# Nanobody mutations against a Nocardia ANTAR domain protein

The target is an ANTAR domain-containing protein from Nocardia.

Target sequence: MQKKAAVDEAVVAAARETIEQAKGVVMLVYSVDAEQAFTILRAASQDTNVKVREIATSVVAELPDLCITPDLESVREALEDLLFGTRADTPRK

Starting nanobody, numbered sequentially along the chain: QVQLVESGGGLVQAGGSLKVSCAASGRTLSPGTMAWFRQAPGKEREFVSGIARDGSTAYADSVKGRFTISRDNTKNTVSLQMDSLKPEDTAVYYCAAWNLRTFLSTNEENYFYWGQGTQVTVSS

The predicted pose of the binder on its target:
């Protein structure tokens, strides 16, 4: 019981850390504050039906590749494709 | 931050036309996706039209073919040309924006910046 509780706490803490890292990326890329950054991550989660933790993991994992593009507009396009996919031809919730 | 100010509302007869505009101001770069929402008396606010930075557009089914959204990046303005107006188009029209470049959300809760609204009244 004690070992299981400690493992569960570590998993939750790791997930929170990853989400905070992803929020930092989103804050920089979109020029938004932390609350707005989480709104973007939540919107991506709802649109794709993927958990926020998993989206955040993808953002952090792909961050080095995002940073090799030469301008902010290209970085925003790449991140938006990662979060939502490549099409925006239909209104989404 | 970004301030949005709507203009161009008014009274028009059914079948007529009206253009509402939204000016974005502030010291930051232009807003990303911009959208129009409207709220009729006693109803919930609803998505009308949106335009992304790449020029892609979306429209609610109730306004397709009658309304045209456009943006002028030189003036940081978005306009909604409303033709063939009907009494049911009577509402306060709100301009909204957030920082995403291509995602056109119909969910008002996603938008970060809002204007105060402009009244459009279509008489029979």
């Amino acid at each position: 019981m004690q070992k299981k509780a400690a493992v569960d706490e570590a998993v939750v803490a790791a997930a929170r850390e990853t989400i905070e890292q992803a929020k930092g990326v989103v804050m920089l890329v979109y020029s938004v504050d932390a609350e707005q950054a989480f709104t973007i991550l939540r919107a991506a989660s709802q649109d794709t039906n993927v958990k926020v933790r998993e989206i955040a993991t993808s953002v952090v994992a792909e961050l080095p590749d995002l940073c090799i593009t030469p301008d902010l507009e290209s970085v925003r396009e790449a991140l938006e494709d990662l979060l939502f996919g490549t099409r925006a031809d239909t209104p989404r919730k | 931050q970004v301030q949005l100010v709507e203009s161009g509302g008014g009274l028009v007869q059914a079948g007529g036309s009206l253009k509402v505009s939204c000016a974005a101001s502030g010291r930051t770069l232009s807003p990303g996706t911009m959208a129009w929402f409207r709220q009729a008396p006693g109803k919930e606010r609803e998505f009308v039209s949106g335009i992304a930075r790449d020029g892609s557009t979306a429209y609610a089914d109730s306004v397709k073919g009658r309304f045209t959204i456009s943006r002028d990046n030189t003036k940081n303005t978005v306009s909604l040309q409303m033709d063939s107006l009907k009494p049911e188009d009577t509402a306060v029209y709100y301009c909204a924006a957030w920082n995403l470049r291509t995602f056109l959300s119909t969910n008002e809760e996603n938008y970060f910046y809002w204007g105060q609204g402009t009244q459009v009244t279509v008489s029979s």

All structures and outcomes here are computed predictions, and none has been checked by experiment.

## CDR2 and CDR3 at the target surface

Problem 1. In the starting binder, the first reference, Ser56 has no lasting target contact, while Phe103 rests against the target's Asp47, Phe84 and Arg92. What do S56Y and F103Y do together?

Solution. The pair comes out ahead in the prediction and becomes the reference. Tyr56 packs against target Arg87 and Asp89 and hydrogen-bonds to the backbone from Ala88 to Thr90. Tyr103 keeps the old packing and adds hydrogen bonds to target Asp47 and, through its backbone, Glu80. Binder Asp54 also gains a salt bridge to Arg87. Tyrosine's ring and hydroxyl plausibly suit these partly polar surfaces, though neither mutation can be credited alone.

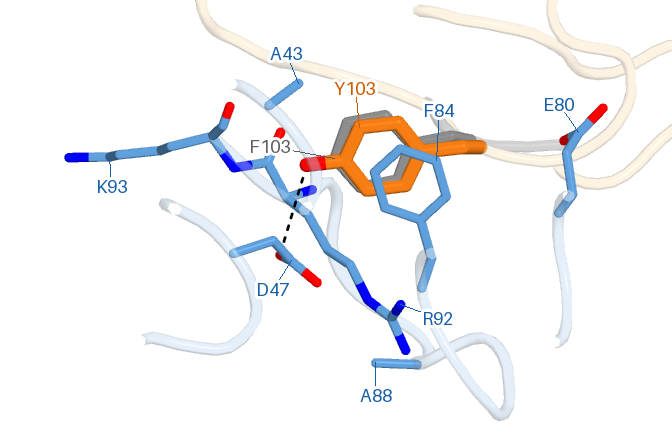
F103Y near target Asp47, Glu80, Phe84 and Arg92, with the old side chain gray, the new one orange and target residues blue. Here and below, any dashes link polar atoms that lie close in one sampled model; the description keeps to bonds found in a majority of the models.

Problem 2. Binder Leu100 touches target Tyr30, Ile40, Glu80 and Phe84. Leu104 meets target Pro91 and pairs backbones with Arg92. How do L100V and L104I fare?

Solution. They are expected to help, and both are carried forward. Val100 retains Ile40 and Phe84, Ile104 only grazes Pro91 and Arg92, and binder Arg53 loses a salt bridge to target Glu73. These thinner contacts do not explain the gain.

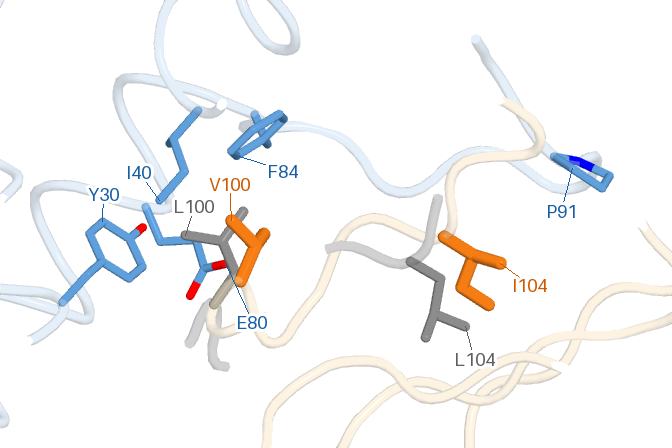
L100V and L104I with target Tyr30, Ile40, Glu80, Phe84 and Pro91.

Problem 3. Binder Ile104 grazes target Pro91 and Arg92, and Asn110 grazes Thr39, Arg42 and Ala43. What follows from I104Y with N110L?

Solution. The variant comes out far behind in the prediction, so the reference stays. Tyr104 lies against target Ala88 and Asp89, and Leu110 against Ala43. The added packing does not account for the loss, and either mutation could be responsible.

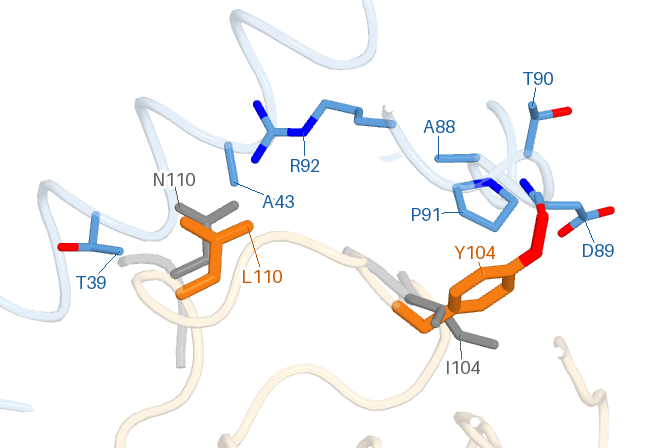
I104Y and N110L with target Thr39, Ala43 and the stretch from Ala88 to Arg92.

Problem 4. Binder Tyr56 covers target Arg87 to Asp89 and hydrogen-bonds to the backbone there, while Asn110 remains marginal. What if Y56R accompanies N110L?

Solution. This pair is expected to hurt and is dropped. Arg56 hardly reaches the loop that tyrosine covered, and Leu110 again meets target Ala43. Losing the ring's packing and the backbone hydrogen bonds is a plausible cost, although Leu110 may contribute.

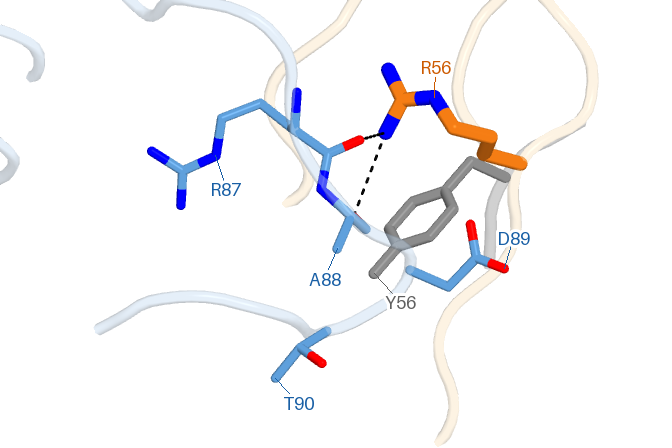
Y56R beside target Arg87, Ala88, Asp89 and Thr90.

## From target Tyr30 to the C-terminal loop

Problem 5. Binder Asn99 sits against target Tyr30 and Val32 and hydrogen-bonds to the Tyr30 backbone. Tyr56 lies on target Arg87 to Asp89. What is the effect of Y56H with N99W?

Solution. The prediction puts it far behind, and it is discarded. No reliable binding arrangement emerges, so new contacts cannot be read. Tryptophan may be too bulky for asparagine's place, or histidine too short for tyrosine's.

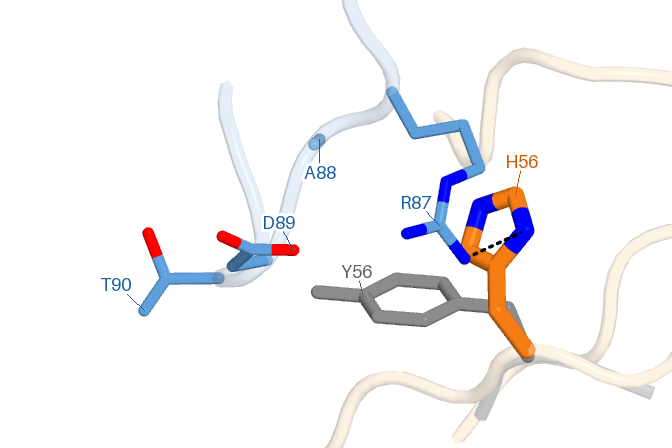
Y56H with the target loop from Arg87 to Thr90.

Problem 6. Binder Thr106 touches target Pro91 and shares a backbone hydrogen bond with Arg92. Does T106V, which swaps a hydroxyl for a methyl, matter?

Solution. The prediction is essentially unchanged, and threonine stays. Val106 holds no consistent contact, while binder Tyr103 regains its hydrogen bond to target Asp47. The changes may offset each other, or the lost contacts may count for little in this reference.

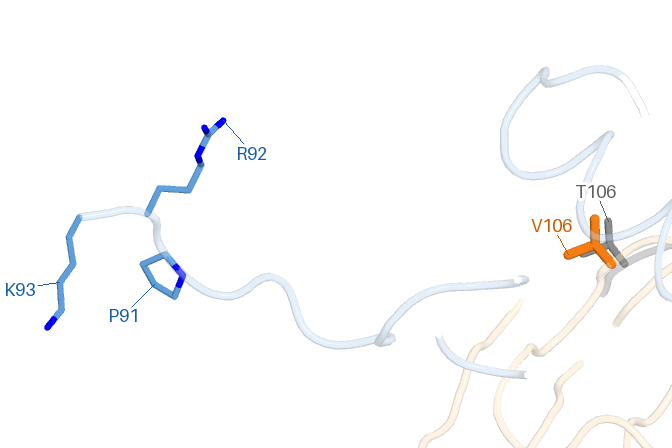
T106V near target Pro91, Arg92 and Lys93.

Problem 7. Binder Tyr103 lies against target Asp47, Phe84 and Arg92. What does Y103E do?

Solution. It is expected to hurt badly and is not kept. The complex can no longer be modelled with confidence. Glutamate removes the ring that met Phe84 and would bring a negative charge toward Asp47, both likely costs.

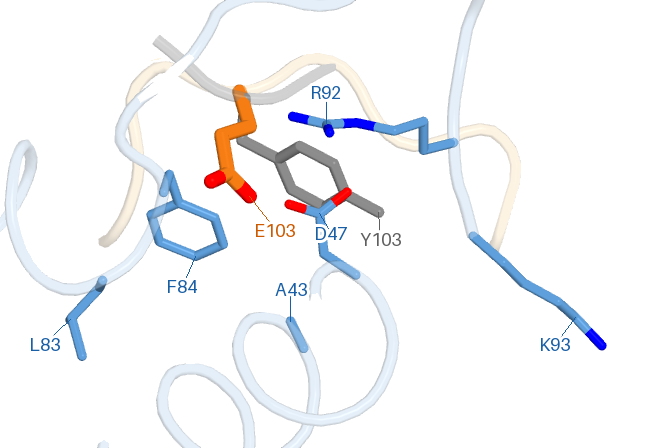
Y103E laid onto the earlier design's pose, near target Asp47, Phe84 and Arg92.

Problem 8. Binder Asn107 makes only glancing contact with target Gln46. How does N107R compare?

Solution. Arginine comes out ahead in the prediction and joins the reference. It packs against target Gln46 and Arg92 and forms a salt bridge with Asp89. Its reach and charge pairing apparently outweigh the nearby positive charge of Arg92. In this model, binder residues 102 to 106 lie along the target loop from Thr86 to Pro91.

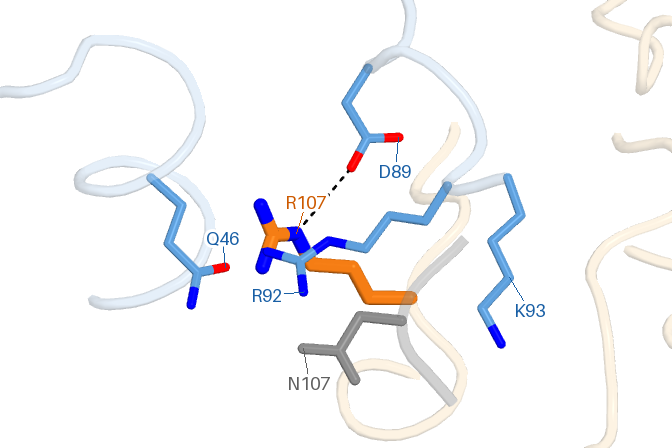
N107R among target Gln46, Asp89, Arg92 and Lys93.

## Around target Arg87 and Tyr30

Problem 9. Binder Ala52 and Ala58 just brush target Arg87 and Ala88, respectively. What happens with A52K and A58K?

Solution. The lysines are expected to hurt, and neither is retained. Both barely reach target Asp89, and the binder shifts. Its Arg107 gains a salt bridge to target Asp47, but Asp54, Tyr56 and Thr102 all lose their hold on Arg87. Long, positive side chains probably fit poorly near that arginine.

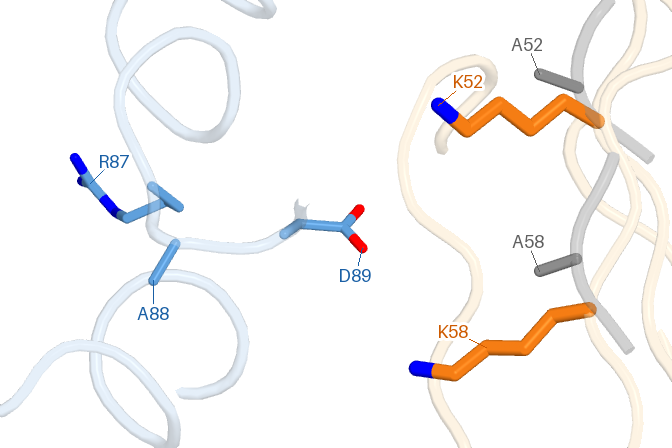
A52K and A58K beside target Arg87, Ala88 and Asp89.

Problem 10. Binder Tyr56 now rests on target Arg87, and Tyr103 spans Asp47, Phe84 and Thr86 to Asp89. What do Y56S and Y103G do?

Solution. The variant falls far behind in the prediction and is set aside. Ser56 has no stable partner, Gly103 only skims target Glu80, and the binder moves. Its Asp54, Thr102 and Ile104 lose their polar links to Arg87. Together, the two rings seem to support the surrounding contacts.

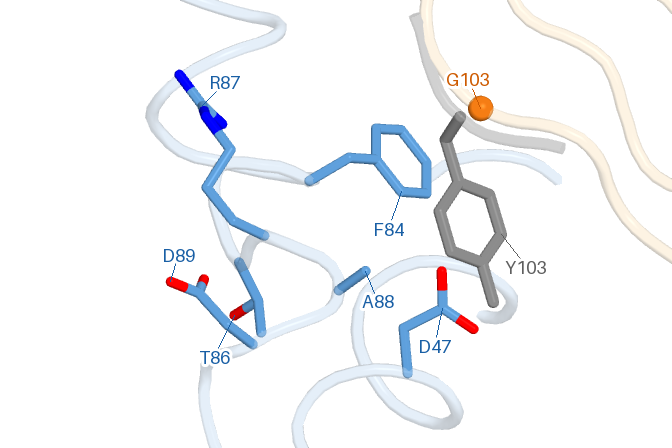
Y103G with target Asp47, Phe84 and Thr86 to Asp89.

Problem 11. Binder Asn99 still meets target Tyr30 and Val32. Ile104 touches target Ala88 and pairs backbones with Arg87 and Asp89. How does N99W fare with I104Y?

Solution. A large predicted loss leaves the reference as it is. The model finds no dependable placement for the binder. Each mutation also appeared in an earlier heavy loss, which suggests that large rings fit poorly here, but neither is tested alone.

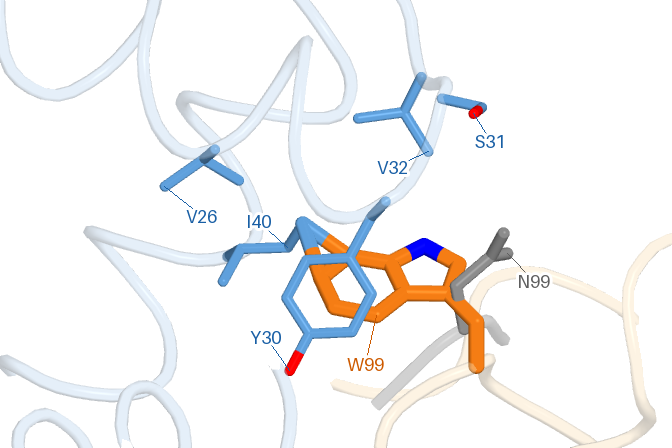
N99W near target Val26, Tyr30, Ser31, Val32 and Ile40.

Problem 12. Binder Ala52 sits at the edge of target Arg87. What does A52K do by itself?

Solution. It comes out behind in the prediction, so alanine stays. Lys52 scarcely contacts target Asp89, the binder shifts, and its Asp54, Tyr56 and Thr102 again let go of Arg87. This mutation is thus enough to cause the disruption seen in trial 9, perhaps through bulk, charge or both.

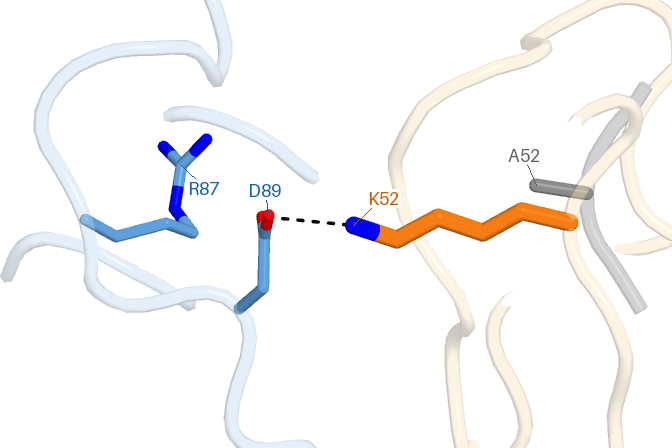
A52K with target Arg87 and Asp89.

## The centre and rim of the interface

Problem 13. Binder Tyr103 spans target Asp47, Phe84 and the following loop, while Phe112 lies on Val32, Gln36, Thr39 and Ile40. What comes of Y103R with F112I?

Solution. The pair is expected to hurt severely and is dropped. Arg103 forms a salt bridge with Asp47 and keeps Phe84 but loses the loop, and Ile112 retains only Gln36. Binder Trp98 trades target Ile40 for Phe84. The new charge pair apparently cannot replace the broad packing of the two rings.

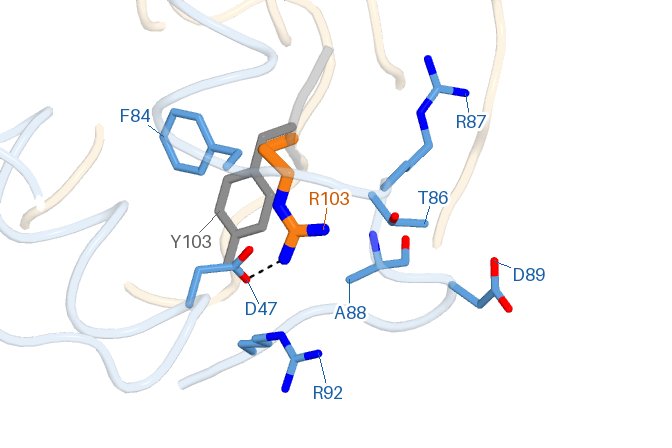
Y103R with target Asp47, Phe84, Thr86 to Asp89 and Arg92.

Problem 14. Binder Pro31, in CDR1, has no regular contact with the target. What does P31I change?

Solution. The prediction comes out about level, and proline stays. Isoleucine finds no partner either, which probably explains the indifference.

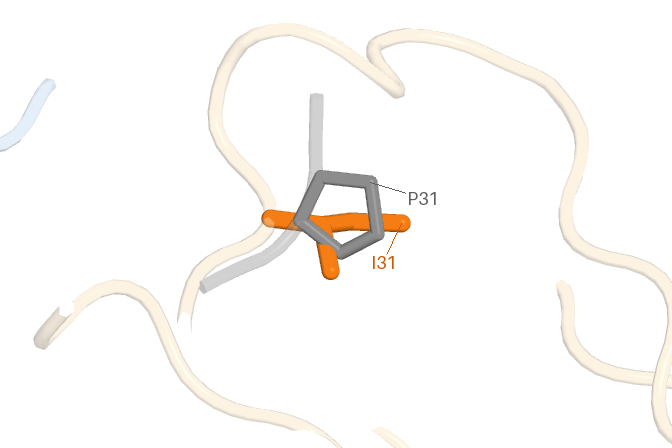
P31I, with no target residue close enough to be drawn.

Problem 15. Binder Tyr103 covers target Asp47, Phe84 and Thr86 to Asp89, whereas Tyr113 only brushes Gln36. What about Y103E with Y113Q?

Solution. This variant lands far behind in the prediction and is not carried forward. Glu103 keeps Phe84 but sits near the like-charged Asp47, and Gln113 has no lasting contact. Binder Ile104 also loses target Arg87 and Ala88. Given trial 7, glutamate is the likely main cause.

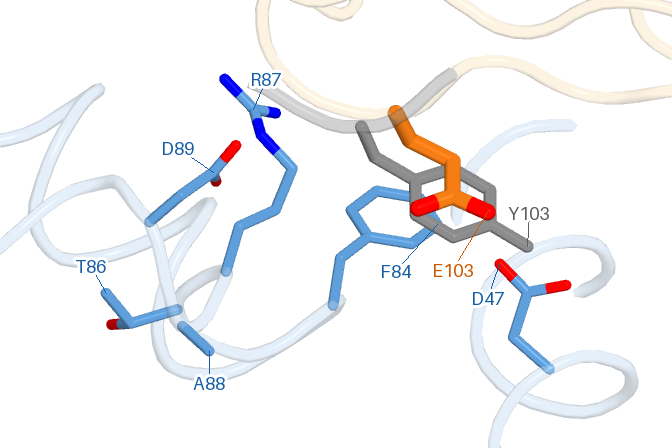
Y103E among target Asp47, Phe84 and Thr86 to Asp89.

Problem 16. Binder Ser105 lightly touches target Asp89, as Tyr113 does Gln36. How do S105T and Y113L perform?

Solution. They are expected to hurt, and the reference is unchanged. Thr105 remains marginal, Leu113 drifts out of contact, and binder Val100 picks up target Tyr30. Such small differences leave the loss unexplained.

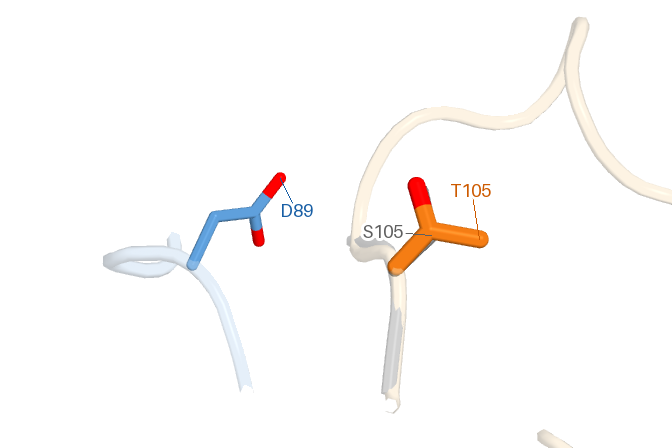
S105T beside target Asp89.

Problem 17. Binder Thr106 now packs on target Asp89 and Pro91 and hydrogen-bonds to Asp89 and the Thr90 backbone. Tyr103 holds its patch around Asp47 and Phe84. What do Y103E and T106A yield?

Solution. The pair comes out behind in the prediction and is discarded. Glu103 again sits near Asp47, and Ala106 keeps none of threonine's contacts. Charge repulsion and lost packing are plausible causes, though the contacts do not show why the setback is milder than in the other Y103E trials.

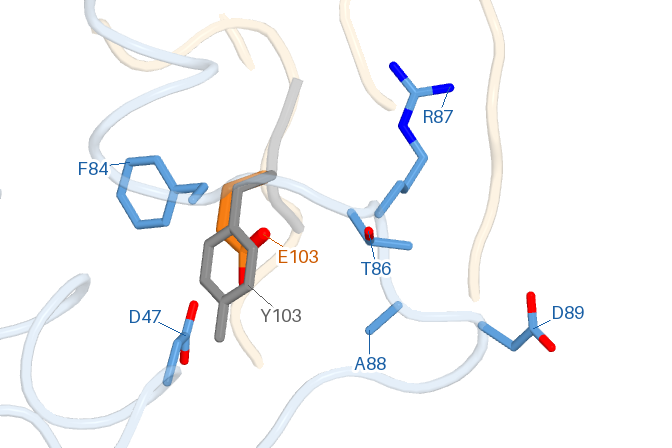
Y103E near target Asp47, Phe84 and the loop from Thr86 to Asp89.

Problem 18. Binder Tyr56 leans on target Arg87, and Asn110 on Thr39. What is the result of Y56L with N110F?

Solution. The combination is expected to hurt and is not kept. Leu56 loses Arg87, Phe110 meets target Ala43 instead of Thr39, and binder Tyr103 slips off Asp89. Leucine may lack the flat face that suits an arginine, but the two effects cannot be separated.

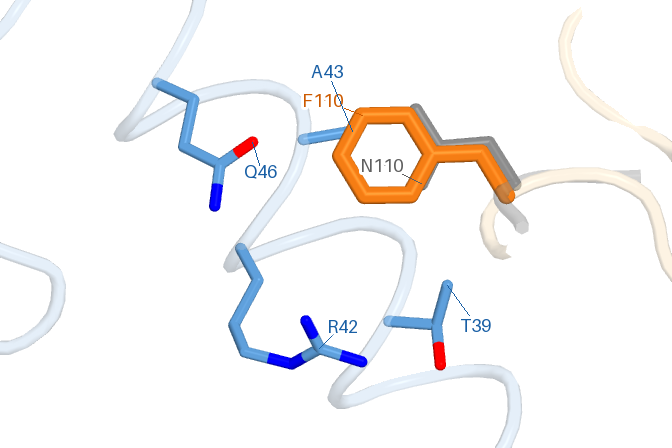
N110F with target Thr39, Arg42, Ala43 and Gln46.

## The whole interface

The best design is the reference from trial 8, carrying S56Y, L100V, F103Y, L104I and N107R. It comes out far ahead of the start in the prediction, with moderate confidence in the modelled interface.

Final sequence: QVQLVESGGGLVQAGGSLKVSCAASGRTLSPGTMAWFRQAPGKEREFVSGIARDGYTAYADSVKGRFTISRDNTKNTVSLQMDSLKPEDTAVYYCAAWNVRTYISTREENYFYWGQGTQVTVSS

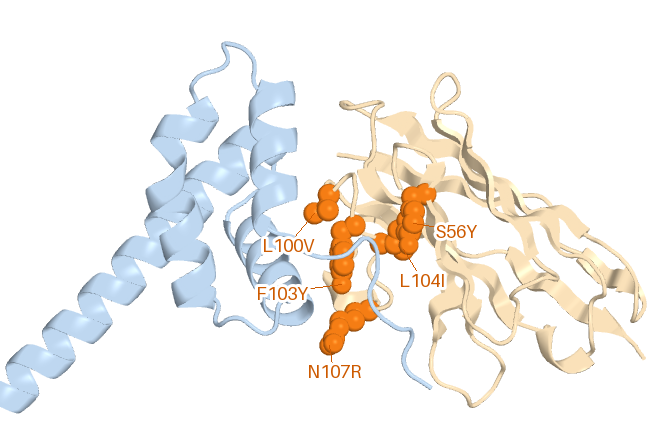
The final complex, with the target pale blue, the binder pale orange and the side chains that differ from the start as orange spheres.

The predictions favor a binder that covers the target's helical surface and holds the loop after Phe84. On the helices, binder Trp98, Val100 and Phe112 supply nonpolar packing around target Ile40, while Arg101 pairs with Glu73 and Thr102 hydrogen-bonds to Glu80. Nearby, compact, polar Asn99 bonds to the backbone of target Tyr30. Tyrosine at binder position 103 bridges target Asp47, Phe84 and the loop. Along that loop, the favored arrangement has binder Asp54 and Tyr56 on target Arg87, Ile104 pairing backbones, and Thr106 and a long, positive Arg107 on Asp89.

The clearest things to avoid, according to the predictions, are glutamate at binder position 103 and lysine at 52, where small alanine is preferred. Evidence from paired mutations also argues, less firmly, against giving up the rings at 56, 103, 112 and 113, adding large rings at 99 or 104, and placing bulky nonpolar side chains at 110.